Student: How does a nanobody grip a mostly helical surface where greasy leucines, isoleucines and methionines lie among charged lysines and glutamates? That is what this RNA-binding protein from Bacteroidota presents.

The target sequence is: MKAGNKVSLAEAIDTFIQENKLKPHIDAMRVTRLWEELMGKTIVKHTTSIHFKAGKLYLNFDAPALKNEMYYSRDKIKSLINTEMGEDVVKEVLIF

The starting nanobody is: QVQLVESGGGLVQAGGSLRLSCAASGSISRITEMGWYRQAPGKQRDFLAVIDIIGITFYADSVKGRFTISRDNAKNTAYLQMNSLKVEDTAVYYCAAQLRREPGKIYWGQGTQVTVSS

Modelled complex:
Amino acid sequence: MKAGNKVSLAEAIDTFIQENKLKPHIDAMRVTRLWEELMGKTIVKHTTSIHFKAGKLYLNFDAPALKNEMYYSRDKIKSLINTEMGEDVVKEVLIF
Amino acid sequence: QVQLVESGGGLVQAGGSLRLSCAASGSISRITEMGWYRQAPGKQRDFLAVIDIIGITFYADSVKGRFTISRDNAKNTAYLQMNSLKVEDTAVYYCAAQLRREPGKIYWGQGTQVTVSS
């Protein structure tokens, strides 16, 4: 509740619960959008799947050389996205 | 607003090497991707190489192993080291860049001629 500055304990608990129910979905959408913004059109074109759930970012590509580059850059990808998120939402990057 | 200036082109003998540079200037926000393309007369513009903001590279099969793309983020400059050049590498070489704040918009340089003689 944002109008006024006083809320009941029950309202505060409900707000916290609703934010926590939505946050995983919002985070997944933001992580996916950041991939598209940060990697550029060529890399995004060759990204055949992207999925984020429970701290894991799953990526697949249509070129073996690109998979290899991405595999060895997993920590850089994780750091890049988390820096832009402002928190450590990505715990692991998986190339399959 | 944003200008890309290629340099380093010219005439070289087959088997030789050239290094192209592409400097971005103007009202620059964060550059996400820089790349190199080429166009021979009567042909379509061909993709050669791309490098993203964290240094991940991707190459066309035709140049893999002979060409190396790199970038210096502090200078907003990309480089293409071209080794073992062949007559069929003769083309106008174009630099391309994308900015984070303008997704989907590709800035192109004017091109630099590379001619490989036998």

Tutor: It has to cover nonpolar side chains without stranding polar groups away from water. All the structures and binding effects here are computed, and none is measured. Numbering runs sequentially along each chain, with no antibody scheme. Mutations are always in the nanobody, and each mutant is compared with the baseline, the best design so far.

Student: E33 in CDR1 rests against target G40 and T42, hydrogen bonding to T42 and to the backbone of K41 and T42. What does E33S do?

Tutor: It is predicted to be strongly deleterious, leaving no reliable binding pose. Serine is probably too short to reach those partners.

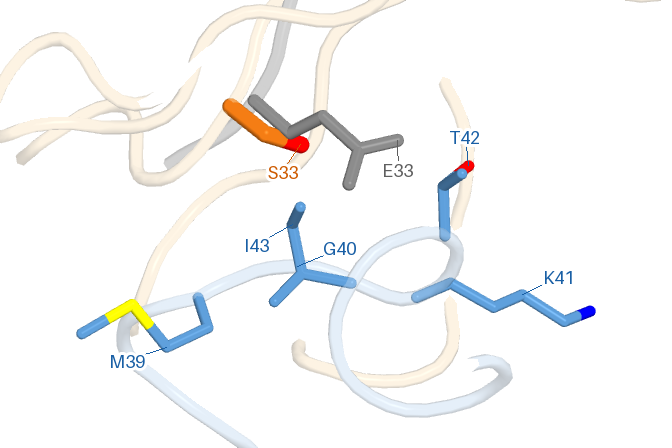
E33S near target M39 to I43, with the old side chain gray, the new one orange and target residues blue. These views use one predicted model apiece and draw its polar contacts as dashes; the discussion ignores those that don't recur across predictions.

Student: What about E33R, a long side chain facing the same stretch?

Tutor: That too is predicted to be strongly deleterious, with no convincing complex. Arginine has reach but donates hydrogen bonds, whereas glutamate can accept them from backbone NH groups. The site seems to need both length and an acceptor.

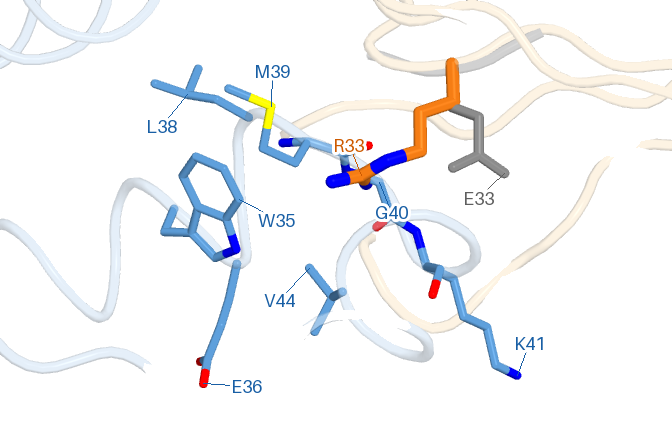
E33R superimposed on the earlier pose, near target L38, M39, G40 and K41.

Student: T32 touches target L38. In CDR2, I56 lies against target M70, S73 and I77, and F58 against H46, A63 and L66. How does T32F+I56L+F58D fare?

Tutor: The combination is predicted to be severely deleterious, and its placement becomes uncertain. Putting a charge where a ring covers a largely nonpolar patch could be costly, but no single mutation can be blamed.

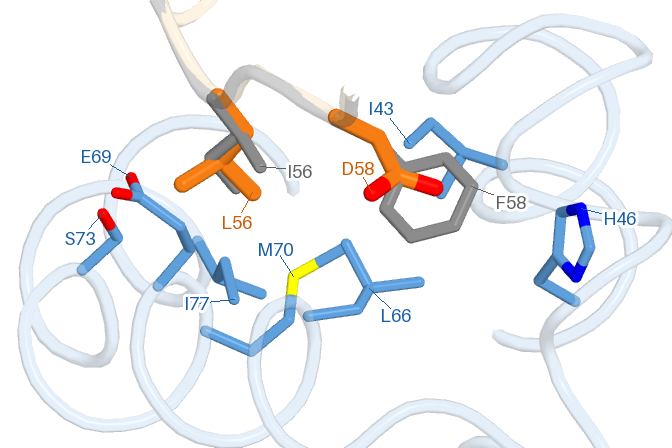
I56L and F58D superimposed on the earlier pose, near target H46, L66, M70, S73 and I77.

Student: And T32V alone, beside target L38?

Tutor: This mutation is predicted to be beneficial and joins the baseline. V32 keeps the L38 contact, and R100 in CDR3 now packs against target E37, though E33 loses its bond to the K41 backbone. Swapping a hydroxyl for a methyl preserves the shape and probably suits a leucine neighbor better.

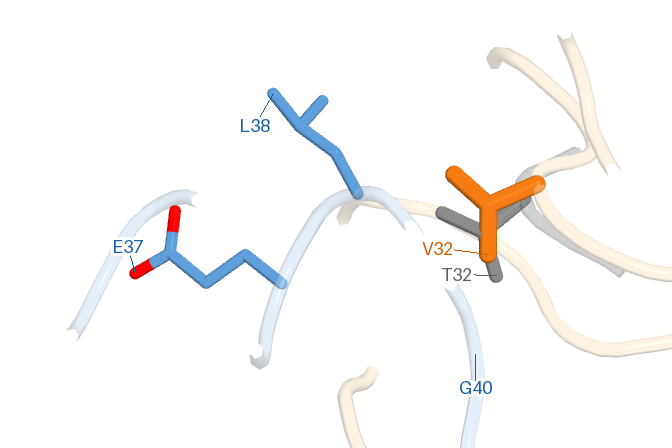
T32V beside target E37, L38 and G40.

Student: V50 in CDR2 sits against target T42. What happens with V50Q?

Tutor: It is predicted to be highly deleterious. Q50 hydrogen bonds to T42, and the nanobody's I54 and I56 gain contacts, but I54 leaves target L80, and E33 loses its packing and backbone bond at T42. The longer side chain may crowd E33, so a new hydrogen bond can cost more than it brings.

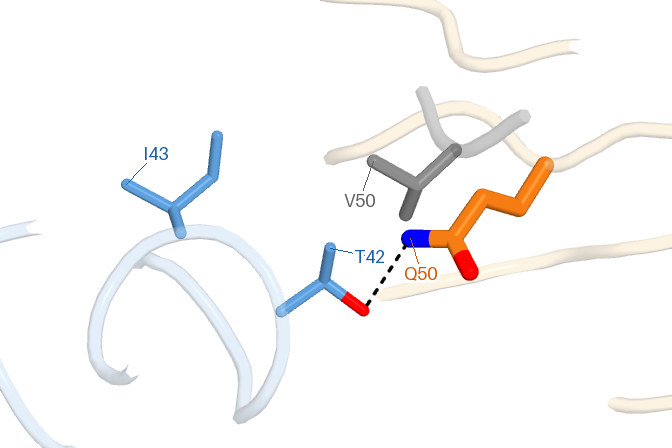
V50Q beside target T42 and I43.

Student: D52 in CDR2 only grazes target M39 and I43. What about D52Y?

Tutor: D52Y is predicted to be strongly deleterious, and no dependable pose emerges. Light contact need not mean spare room, and the ring is probably too large.

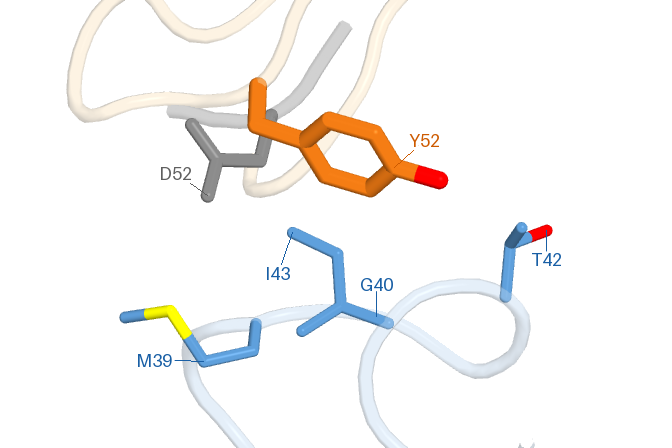
D52Y near target M39, G40, T42 and I43.

Student: In this baseline, I56 contacts target M70 and S73. How does I56L do by itself?

Tutor: Modest as it looks, it is predicted to be markedly deleterious. L56 keeps M70 but trades S73 for E69. Leucine branches farther from the backbone than isoleucine, which may fit poorly here, though the contacts alone don't explain so large an effect.

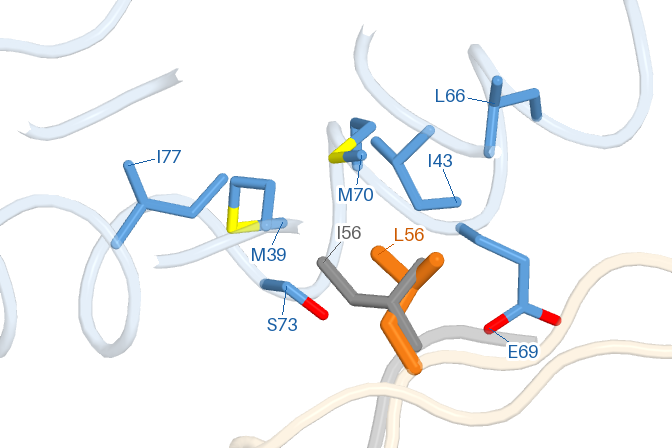
I56L among target residues including E69, M70, S73 and I77.

Student: Q98 in CDR3 packs against target K41 and hydrogen bonds to its backbone. What does Q98W give?

Tutor: The mutation is predicted to be strongly deleterious. W98 still lies against K41, but the hydrogen bond goes. The nanobody's R101 gains a salt bridge to target E37, while its R30 loses one to target E84. Those losses may outweigh the gain in this setting.

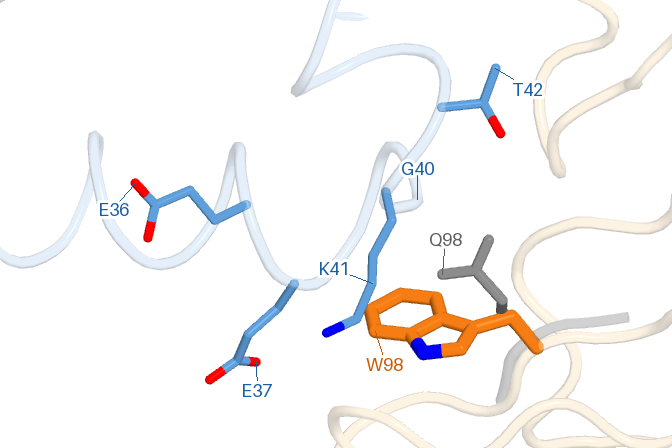
Q98W near target E37, G40, K41 and T42.

Student: I53 in CDR2 touches target L80, I56 touches M70 and S73, and I106 in CDR3 just brushes K41. What about I53L+I56V+I106T?

Tutor: Together they are predicted to be beneficial, and all three enter the baseline. L53 spans target L38 and L80, V56 meets E69 and M70, and T106 hydrogen bonds to K41. Meanwhile I54 loses target I77 and L80, and R100 its packing on E37. V56 has the same partners as L56, so keeping isoleucine's early branch may matter, but the credit belongs to the set.

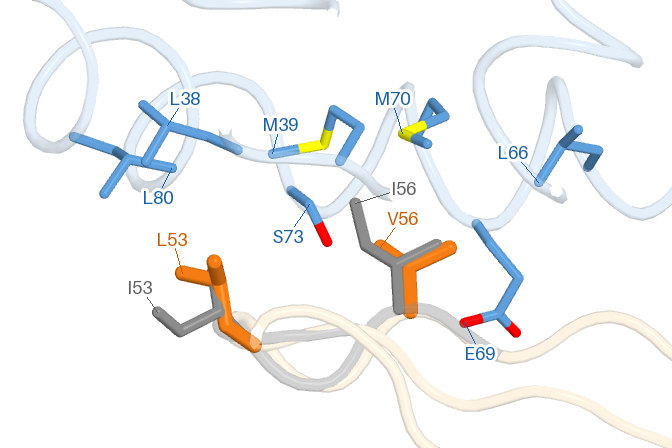
I53L and I56V near target L38, E69, M70, S73 and L80.

Student: V32 rests on target L38. What if it becomes acidic, with V32E?

Tutor: That is predicted to be strongly deleterious, with no trustworthy pose. A carboxylate is likely a poor partner for leucine, and nearby target E37 could repel it.

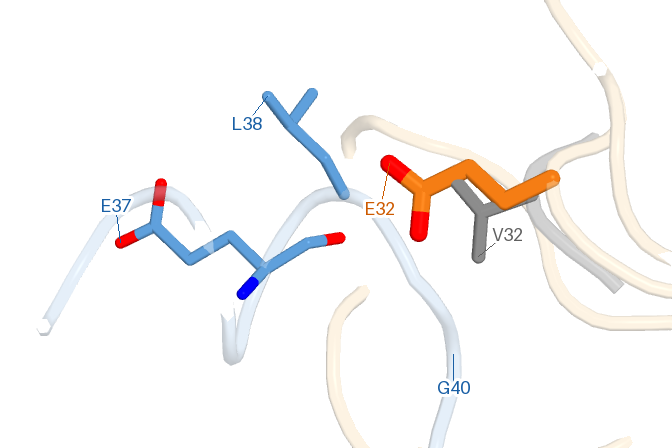
V32E beside target E37, L38 and G40.

Student: L53 bridges target L38 and L80. How does L53A compare?

Tutor: It is predicted to be deleterious. A53 makes no lasting contact with the target, presumably because a methyl cannot reach either leucine. That supports nonpolar bulk here without showing that leucine beats isoleucine.

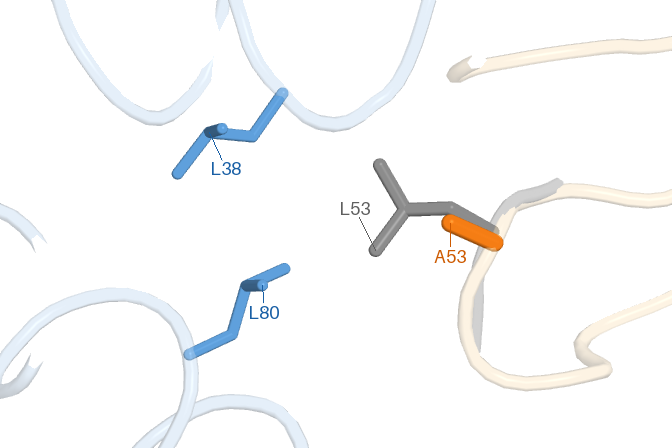
L53A with target L38 and L80.

Student: And V32M, a longer nonpolar side chain at the contact with target L38?

Tutor: Methionine is predicted to be deleterious, though less so than glutamate. M32 still touches L38, but the nanobody's L53 no longer does. The two may compete for space, which would favor a compact residue at 32.

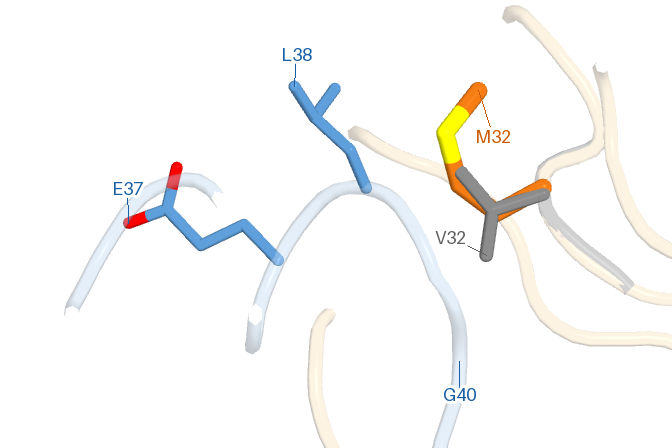
V32M beside target E37, L38 and G40.

Student: D52 now sits at the fringe of target M39, I43 and M70. What does D52N do?

Tutor: This change is predicted to be beneficial and is carried into the baseline. N52 packs against M39 and hydrogen bonds to its backbone. E33 regains its bond to the K41 backbone, and I54 picks up target M39 and I77. Asparagine probably works because it keeps aspartate's size, sheds a charge in greasy surroundings and can donate to a backbone carbonyl.

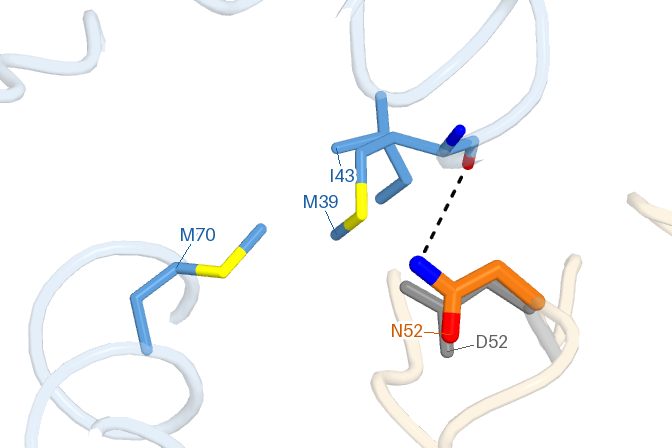
D52N with target M39, I43 and M70.

Student: Q98 still has its packing and backbone bond at target K41. How does Q98W behave on this baseline?

Tutor: Here it is predicted to be neutral, so Q98 stays. As before, W98 keeps only the packing, R101 gains its salt bridge and R30 loses its own. This time E33 also bonds to the backbone of target I43, and the I54 backbone to target K76, although I54 leaves I77 and L80. The added bonds may compensate, suggesting that a mutation's cost depends on the rest of the design.

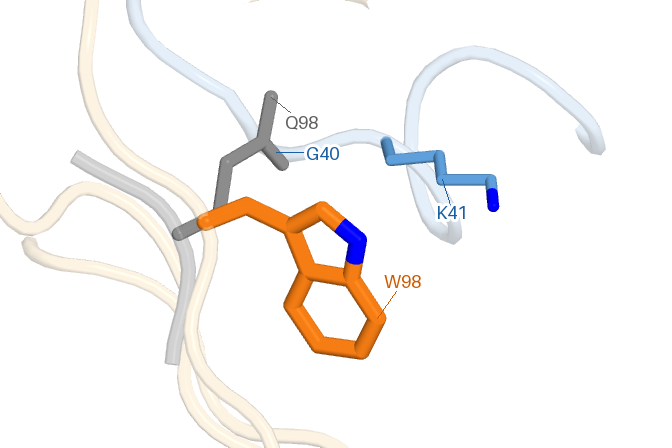
Q98W beside target G40 and K41.

Student: T106 hydrogen bonds to target K41. What about T106M?

Tutor: It is predicted to be neutral and is not kept. M106 has no consistent target contact, R100 regains its packing on target E37, and I54 loses target L80. The threonine's hydrogen bond apparently adds little.

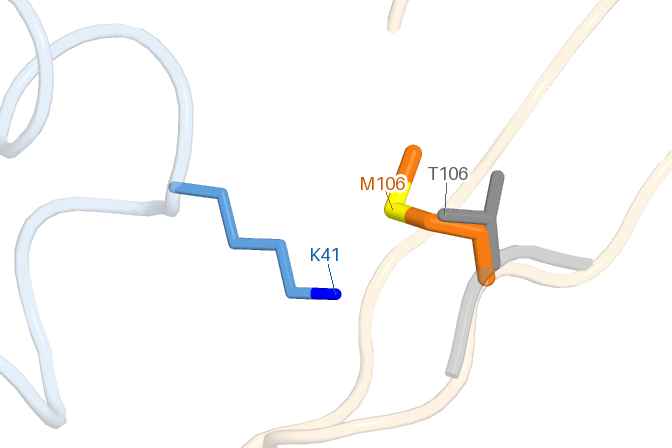
T106M with target K41.

Student: And T106D, putting an acid in place of that hydrogen bond partner for target K41?

Tutor: This is also predicted to be neutral, so the baseline keeps T106. D106 forms a salt bridge with K41, and R100 packs against target E37. The ion pair may do little more than repay the water it displaces.

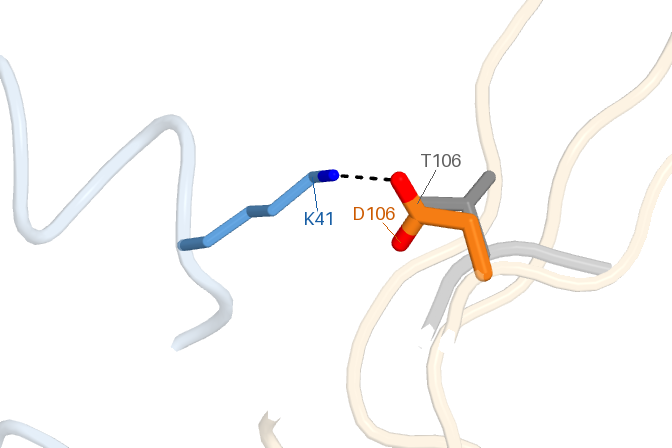
T106D with target K41.

Student: Which design comes out best overall?

Tutor: The one carrying T32V+D52N+I53L+I56V+I106T. It is predicted to be far better than the start, with a confidently modelled interface.

Its sequence is: QVQLVESGGGLVQAGGSLRLSCAASGSISRIVEMGWYRQAPGKQRDFLAVINLIGVTFYADSVKGRFTISRDNAKNTAYLQMNSLKVEDTAVYYCAAQLRREPGKTYWGQGTQVTVSS

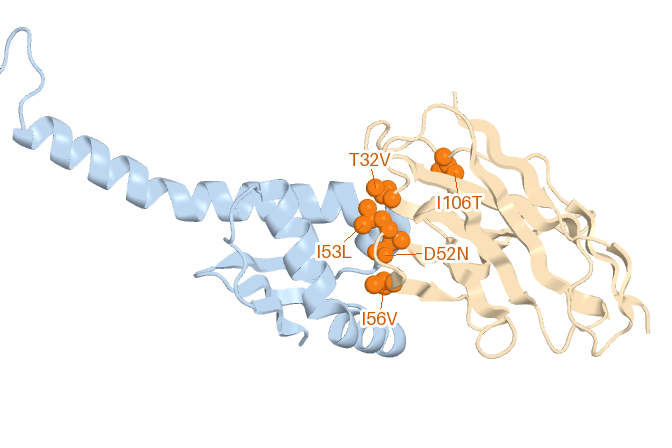
The final complex, with the target pale blue, the nanobody pale orange and side chains that differ from the start as orange spheres.

Student: So what does this target want from a binder?

Tutor: The predictions favor precise pairing with the target backbone from M39 to T42: a glutamate at nanobody position 33, and a small neutral donor, asparagine, at 52. Around that, they favor well-fitted nonpolar side chains. These are compact valines at 32 against target L38 and at 50 against T42, leucine at 53 across L38 and L80, and isoleucine or valine at 56 against M70.

The nanobody's F47, I54 and F58 add packing, and its R30 and R100 pair with the target's acidic E84 and E37, but none is tested alone. Near target K41, position 106 tolerates varied chemistry, and glutamine is the safer choice at 98.

The predictions disfavor shortening E33 or reversing its charge, length or charge at 32, glutamine at 50, a large ring at 52, alanine at 53 and leucine at 56. An added hydrogen bond or salt bridge is no guarantee of a predicted gain, especially if it disturbs the fit nearby.